The binder covered a surface of a Eubacteriales glyoxalase made up of an exposed strand edge, the polar loop that follows it, and a hydrophobic patch on a nearby helix. All complexes of target and binder described here were modeled, and every binding outcome is a prediction rather than a measurement.

Target sequence: MRLKNILIVVKDIEKSRKFYQDLFGIEMVLDNDGNMILTEGLVLQDEKIWRSFLDRDIIPKSNSCELYFEEQDIEAFVEKLERLYPSIEYVNRLMTHSWGQRVIRFYDLDGNLIEVGTPI

Starting binder, a 67-residue minibinder: DSDELRAAYLAAIAAAEVLRREYEERKARGEPLRASEPVSFQVAGYYVTQRIEADGVVKTKFERLPQ

Predicted starting complex, target first:
Amino acid sequence: MRLKNILIVVKDIEKSRKFYQDLFGIEMVLDNDGNMILTEGLVLQDEKIWRSFLDRDIIPKSNSCELYFEEQDIEAFVEKLERLYPSIEYVNRLMTHSWGQRVIRFYDLDGNLIEVGTPI
Amino acid sequence: DSDELRAAYLAAIAAAEVLRREYEERKARGEPLRASEPVSFQVAGYYVTQRIEADGVVKTKFERLPQ
């Protein structure tokens, strides 16, 4: 068994593609006309199409999932984030856990939860 | 219908993996990288057309077949 893809729902695929490329260097692999596969198995799914599949509400900021990214130079990452996306909504600003790891949490353009943490 | 489109998405993803593997093999051999000719197939009531671009990105188009 293999985890193949992780799908997140977005309102504007091209804006989200640019967001993930800008922040994480993730590249497009497949433009599937309303469904876009990026590197690392991340999938951007058009919200209108997704609603037709599920017939259920899409709930931004539900916090039932998160994408976790590892970043060695987290201060440089935060500087880039604030420069490129100054209106980003934080869940927590840069903080340090008791075990020494530094983390930051924020929402993407569509309310999908992201965490960035230093290597452990 | 949404079930049919979902099936077409899954088929397109699987087909793109083949195109990507062939592209990566050509790249590893140092062959010129250029956009492929489109290929088409039918699945779940859709006409699916795919091509791989010179940069390795696969582009897919779906066209609903008449009933």

The binder's third strand paired with the target's edge through backbone hydrogen bonds, from V58 to target V29 and D31 and from T60 to target D31. Its first helix ran from target S52 and F53, across I37 and L30, to K4 and V29. Each variant was compared with the reference, the best design up to that point, which was initially the starting binder. Mutations always refer to the binder.

T60N and F62R altered the third strand, where T60 hydrogen-bonded to target N32 and F62 lay against N32 and D33. The pair was predicted to be beneficial, and the variant became the reference. N60 kept the threonine's contacts, while R62 formed hydrogen bonds with the target backbone at N32 and D33. A hydrogen-bond donor may suit this polar loop better than a phenyl ring, although neither mutation was made alone.

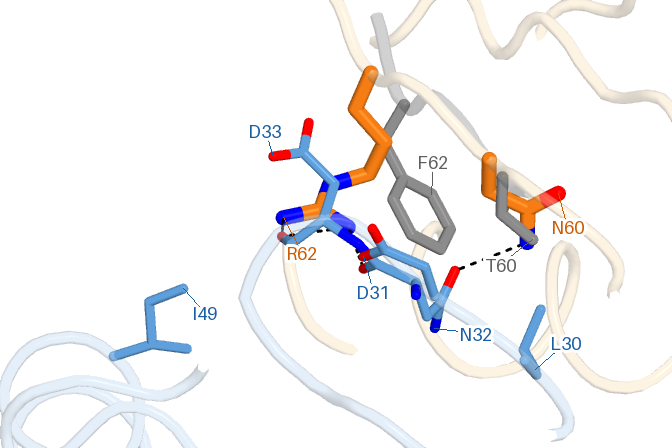
T60N and F62R near target D31, N32 and D33, with old side chains in gray, new ones in orange and target residues in blue. Each close-up shows one of several predicted models, with close polar atoms joined by dashes; the discussion ignores those that don't recur across predictions.

The next variant combined Y9R, E17Q and K59R. In the first helix, Y9 had hydrogen-bonded to target N32 and N35 and E17 had formed a salt bridge with K4, while K59 on the strand only grazed M28 and D31. The combination was predicted to be deleterious. R9 reached target Q45 and R59 paired with D31, but Q17 made no lasting contact. Losing the bridge to K4, or placing a charge beside F53, may have outweighed the gains.

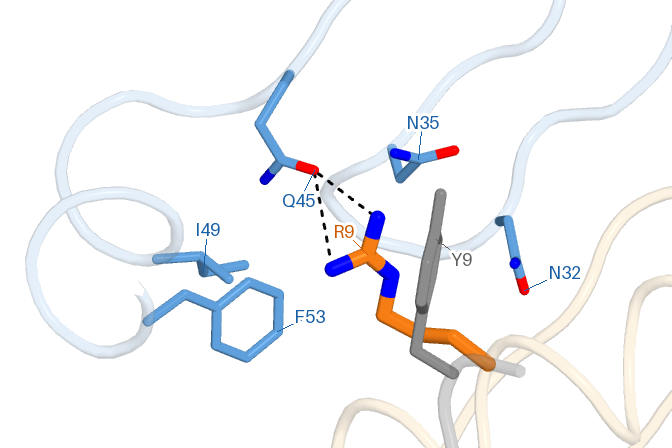
Y9R with target N32, N35, Q45, I49 and F53.

L5S, R6V and R20M replaced two helix residues that rested on target F53 and one that rested on V29. Here the prediction was deleterious. V6 and M20 preserved their contacts, whereas S5 lost hold of the target, plausibly because serine is too short and polar to cover an aromatic ring.

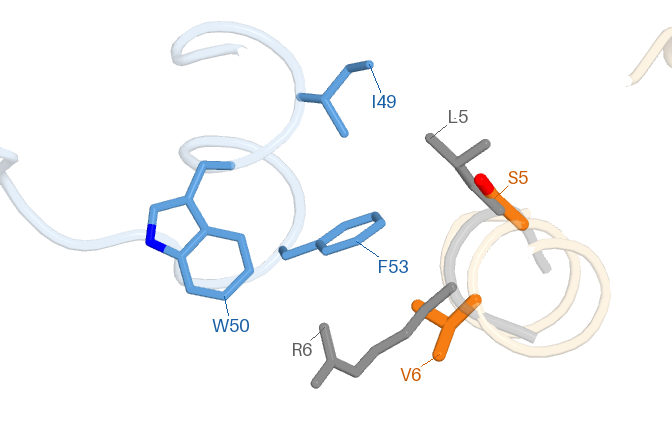
L5S and R6V beside target I49, W50 and F53.

K59R was then made alone, replacing the lysine that skimmed target M28 and D31. It was predicted to be neutral, and the reference stood. The arginine formed a salt bridge with D31, but a bridge at the surface may do little more than repay the cost of shedding water.

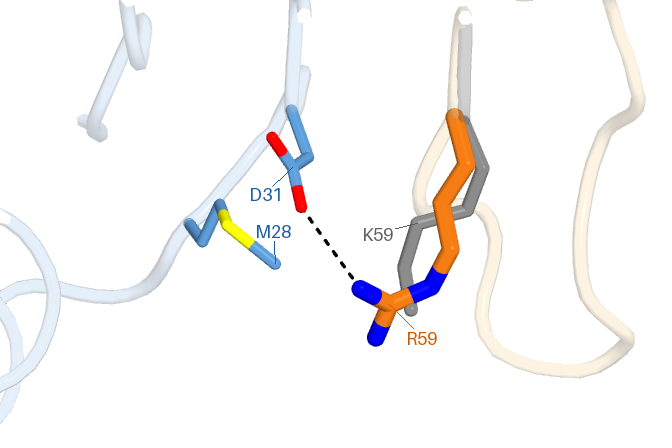
K59R with target M28 and D31.

K61M changed a strand residue in only marginal contact with target D33, and was predicted to be deleterious. Methionine touched D33 just as lightly, so the contacts do not explain the result. The loss of a positive charge near an acidic loop is one possibility.

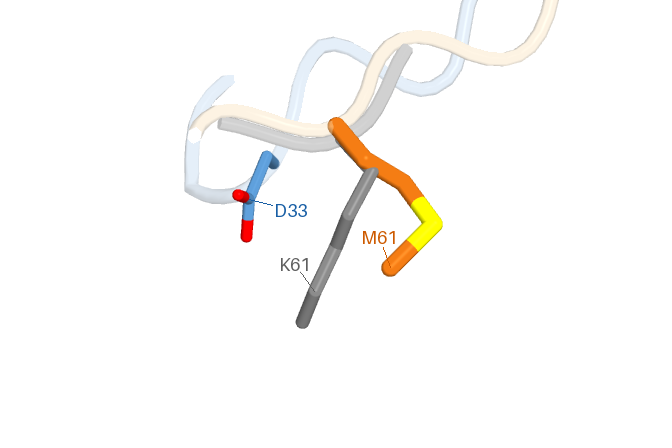
K61M and target D33.

N60Y replaced the asparagine that bonded to the backbone of target D31 and to N32. The mutation was predicted to be strongly deleterious. No reliable binding pose emerged, which suggests that the ring could not fit beside the paired strands.

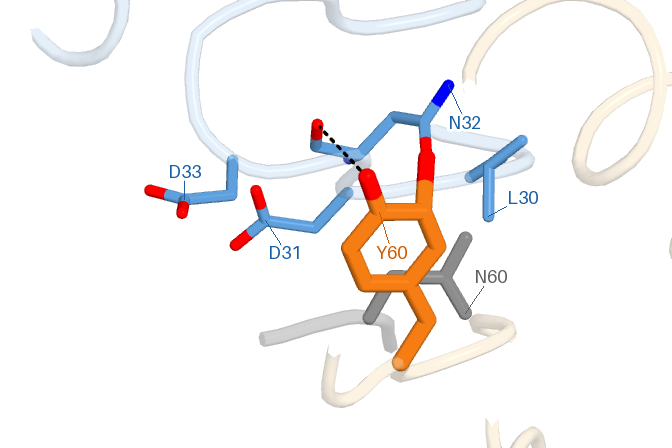
N60Y near target L30 through D33.

N60D exchanged the same amide, the partner of target N32, for a carboxylate. A strongly deleterious effect was predicted, again without a trustworthy pose. Size can hardly be the cause, since the two residues are nearly identical in shape. Aspartate, however, cannot donate a side-chain hydrogen bond and would bring negative charge close to target D31 and D33.

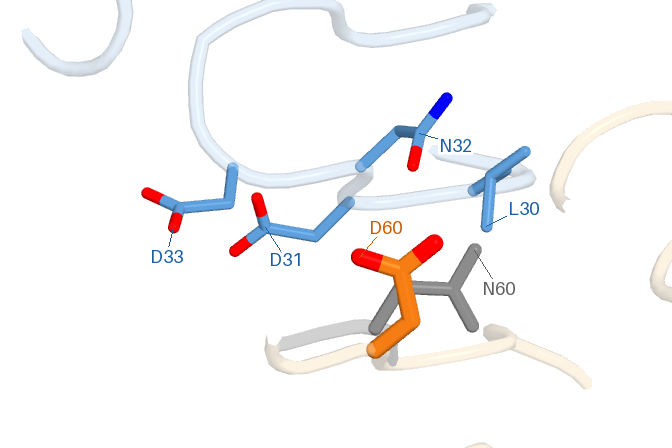
N60D near target L30 through D33.

In the first helix, I13Q replaced an isoleucine that made only glancing contact with target L30, N32, N35 and I37. It was predicted to be beneficial and was carried into the reference. Q13 settled against L30 and I37, and binder Y9 regained a hydrogen bond to the backbone of target D33. The longer, more flexible side chain probably reached the hydrophobic pair more easily while tolerating the polar surroundings.

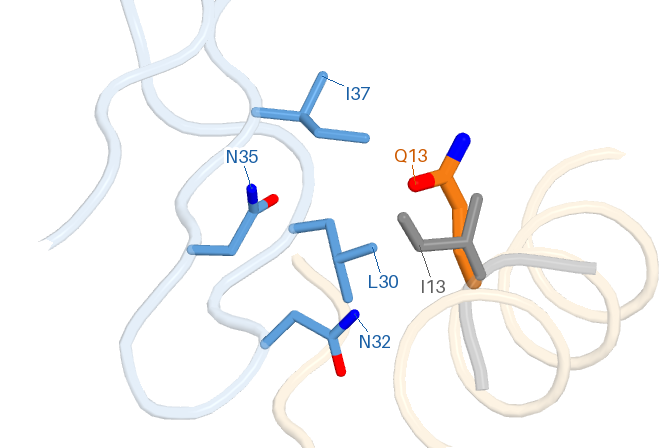
I13Q among target L30, N32, N35 and I37.

L5W and R62H changed the leucine on target F53 and the arginine bonded to the D33 backbone. Together they were predicted to be deleterious. W5 extended to I49 and H62 bonded to N32, but the bond to the D33 backbone disappeared, and binder Y9 lost its contacts with D33 and I49. The indole may have crowded Y9, or histidine may have been a poorer partner for the loop.

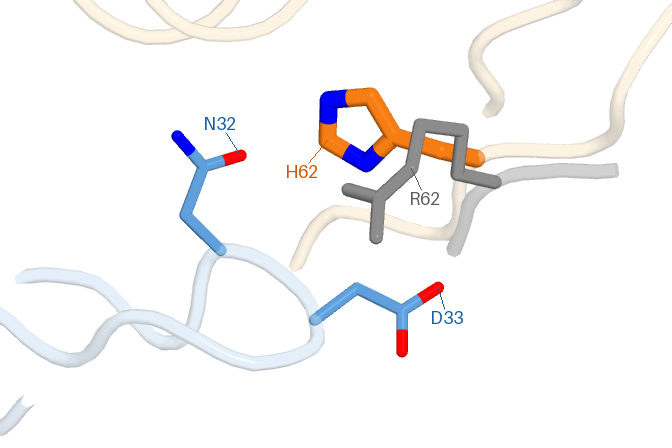
R62H beside target N32 and D33.

K59Y and N60S altered adjacent strand residues, the first close to target M28 and D31 and the second bonded to D31 and N32. The predicted effect was deleterious. Y59 lay across M28 and D31, and S60 kept the asparagine's bonds, but binder Q13 left target L30 and gained a hydrogen bond to target N5. A small shift of the helix or the loss of lysine's charge could be responsible.

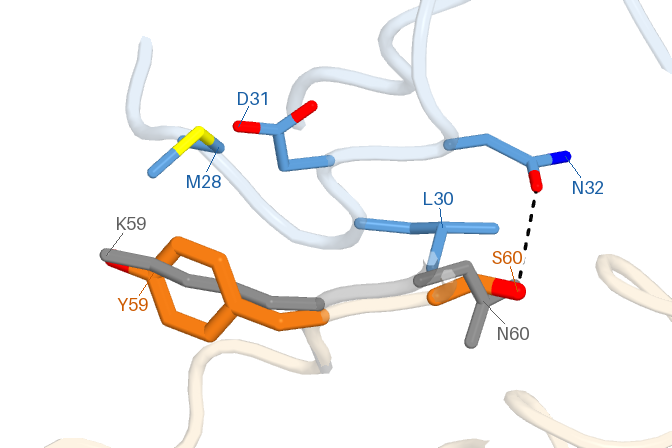
K59Y and N60S with target M28, L30, D31 and N32.

Y9M, R20Q and K59R were introduced together. Y9 had touched the target from N32 through N35 as well as at I49 and F53, R20 had leaned on V29, and K59 had brushed M28 and D31. This variant was predicted to be beneficial and became the reference. M9 gave up most of the loop contacts but kept I49, F53 and the bond from its own backbone to N32. Q20 hydrogen-bonded to the V29 backbone, and R59 bridged to D31. Since K59R alone had been predicted to be neutral, the gain more likely came from the helix, through a flexible hydrophobic fit at position 9, the new bond at position 20, or both.

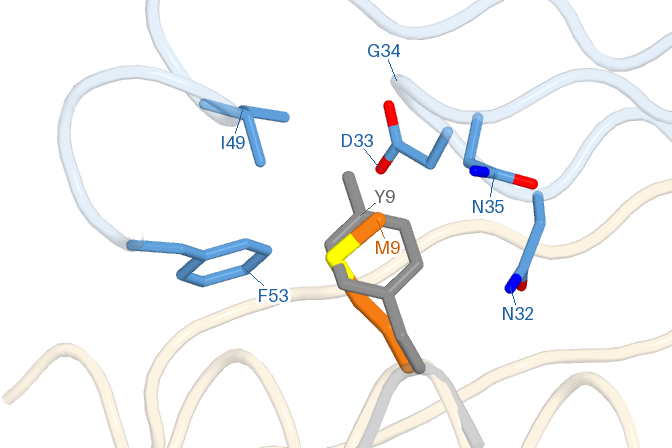
Y9M with target N32 through N35, I49 and F53.

L5N and K61G removed the leucine over target F53 and the lysine at the fringe of D33, a change predicted to be deleterious. N5 still met F53 and G61 stayed near D33, but binder M9 lost contact with I49. Asparagine probably covered the hydrophobic patch less well, and glycine may have loosened the strand.

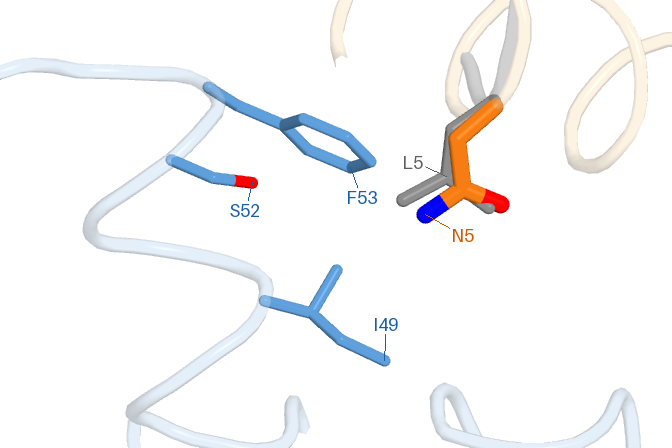
L5N near target I49, S52 and F53.

A12K lengthened a helix residue that had only just reached target N32. It was predicted to be strongly deleterious, and the complex could not be modeled with confidence. The alanine probably occupied a space too tight for lysine.

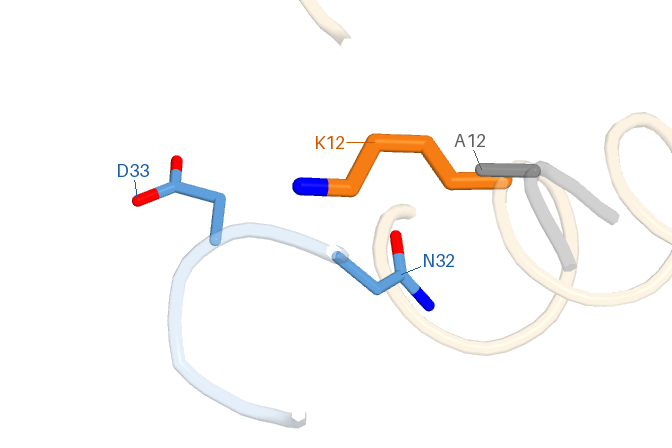
A12K beside target N32 and D33.

L5Y, V58L and R62K changed residues that contacted target F53, L30 and D33, respectively. For this set, the prediction was strongly deleterious. L58 kept the strand pairing, K62 still bonded to the loop, and Y5 reached I49 and the D33 backbone. However, binder M9 lost I49 and Q20 lost its bond to V29. The larger residues at positions 5 and 58 may have displaced the helix, although the contacts hardly account for so large an effect.

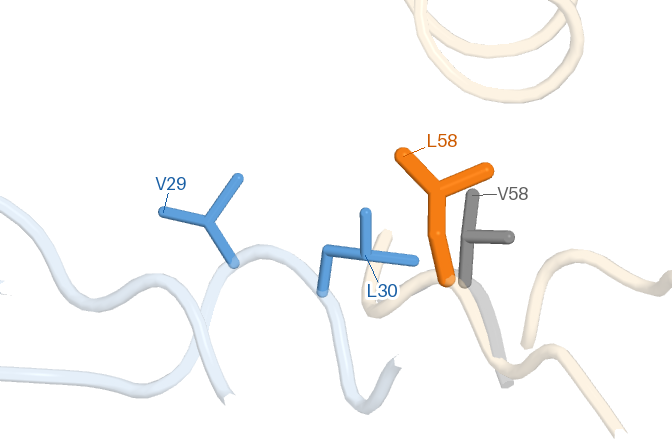
V58L with target V29 and L30.

N60R put a long, basic side chain in place of the asparagine bonded to target D31 and N32. It was predicted to be strongly deleterious and yielded no dependable pose. With neither charge tolerated, and tyrosine also disfavored, the site appeared to require a compact, uncharged residue.

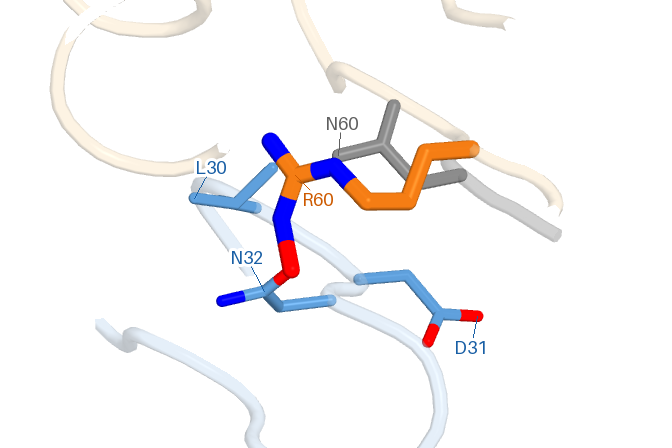
N60R near target L30, D31 and N32.

E17K and R62E reversed the charges of the glutamate paired with target K4 and the arginine bonded to D33. The double reversal was predicted to be strongly deleterious. K17 now lay near K4 and E62 near D33, so repulsion at both sites is the likely explanation, though their shares cannot be separated.

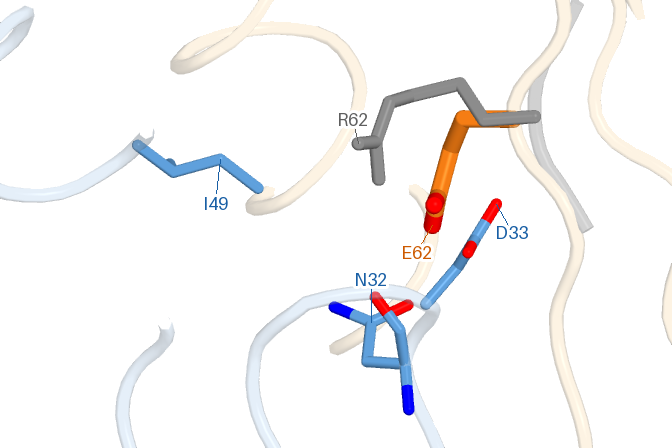
R62E with target N32, D33 and I49.

A12F and N60A changed two residues flanking target N32, the alanine that grazed it and the asparagine that bonded to it. A strongly deleterious outcome was predicted. F12 pressed against L30 and N32, while A60 kept the backbone bond to D31 but lost N32. Crowding at position 12 and the missing polar partner for N32 may both have contributed.

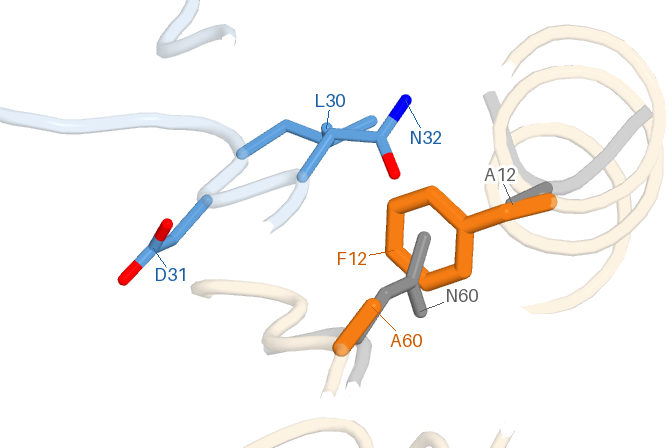
A12F and N60A around target L30, D31 and N32.

The best design overall was the variant that added Y9M, R20Q and K59R to the earlier T60N, F62R and I13Q. It had a confidently modeled interface and was predicted to bind far better than the starting binder.

Final sequence: DSDELRAAMLAAQAAAEVLQREYEERKARGEPLRASEPVSFQVAGYYVTQRIEADGVVRNKRERLPQ

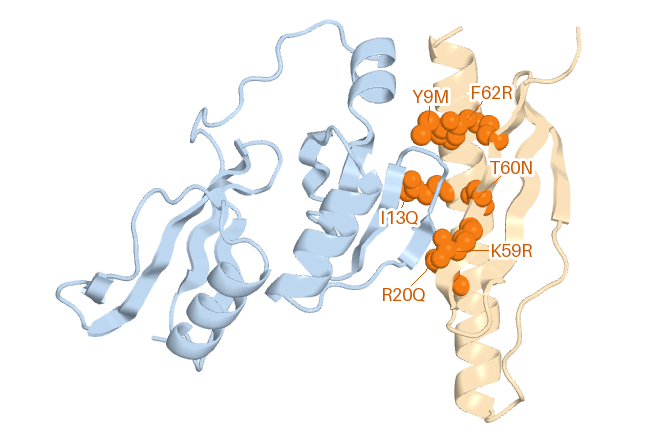
The final complex, with the target in pale blue, the binder in pale orange and the side chains that differ from the start as orange spheres.

Taken together, the predictions favored a binder that paired its backbone with target V29 and D31 through positions 58 and 60, and enclosed target N32 with small residues. These were alanine at position 12 and a compact, uncharged hydrogen-bonding side chain, asparagine in the best design, at position 60. The preferred helix covered target F53 and I49 with medium-sized hydrophobic residues, L5 and M9, and placed glutamines at position 13, against L30 and I37, and position 20, beside the V29 backbone. Charge was best kept complementary, with E17 facing target K4 and basic residues at 59, 61 and 62 along the acidic stretch at D31 and D33. Apart from Q13, K61, A12 and N60, these side-chain preferences rested largely on combined mutations. The predictions most clearly disfavored bulk at positions 12 and 60, charge at 60, and like charges facing K4 and D33, and more tentatively polar or aromatic replacements for L5.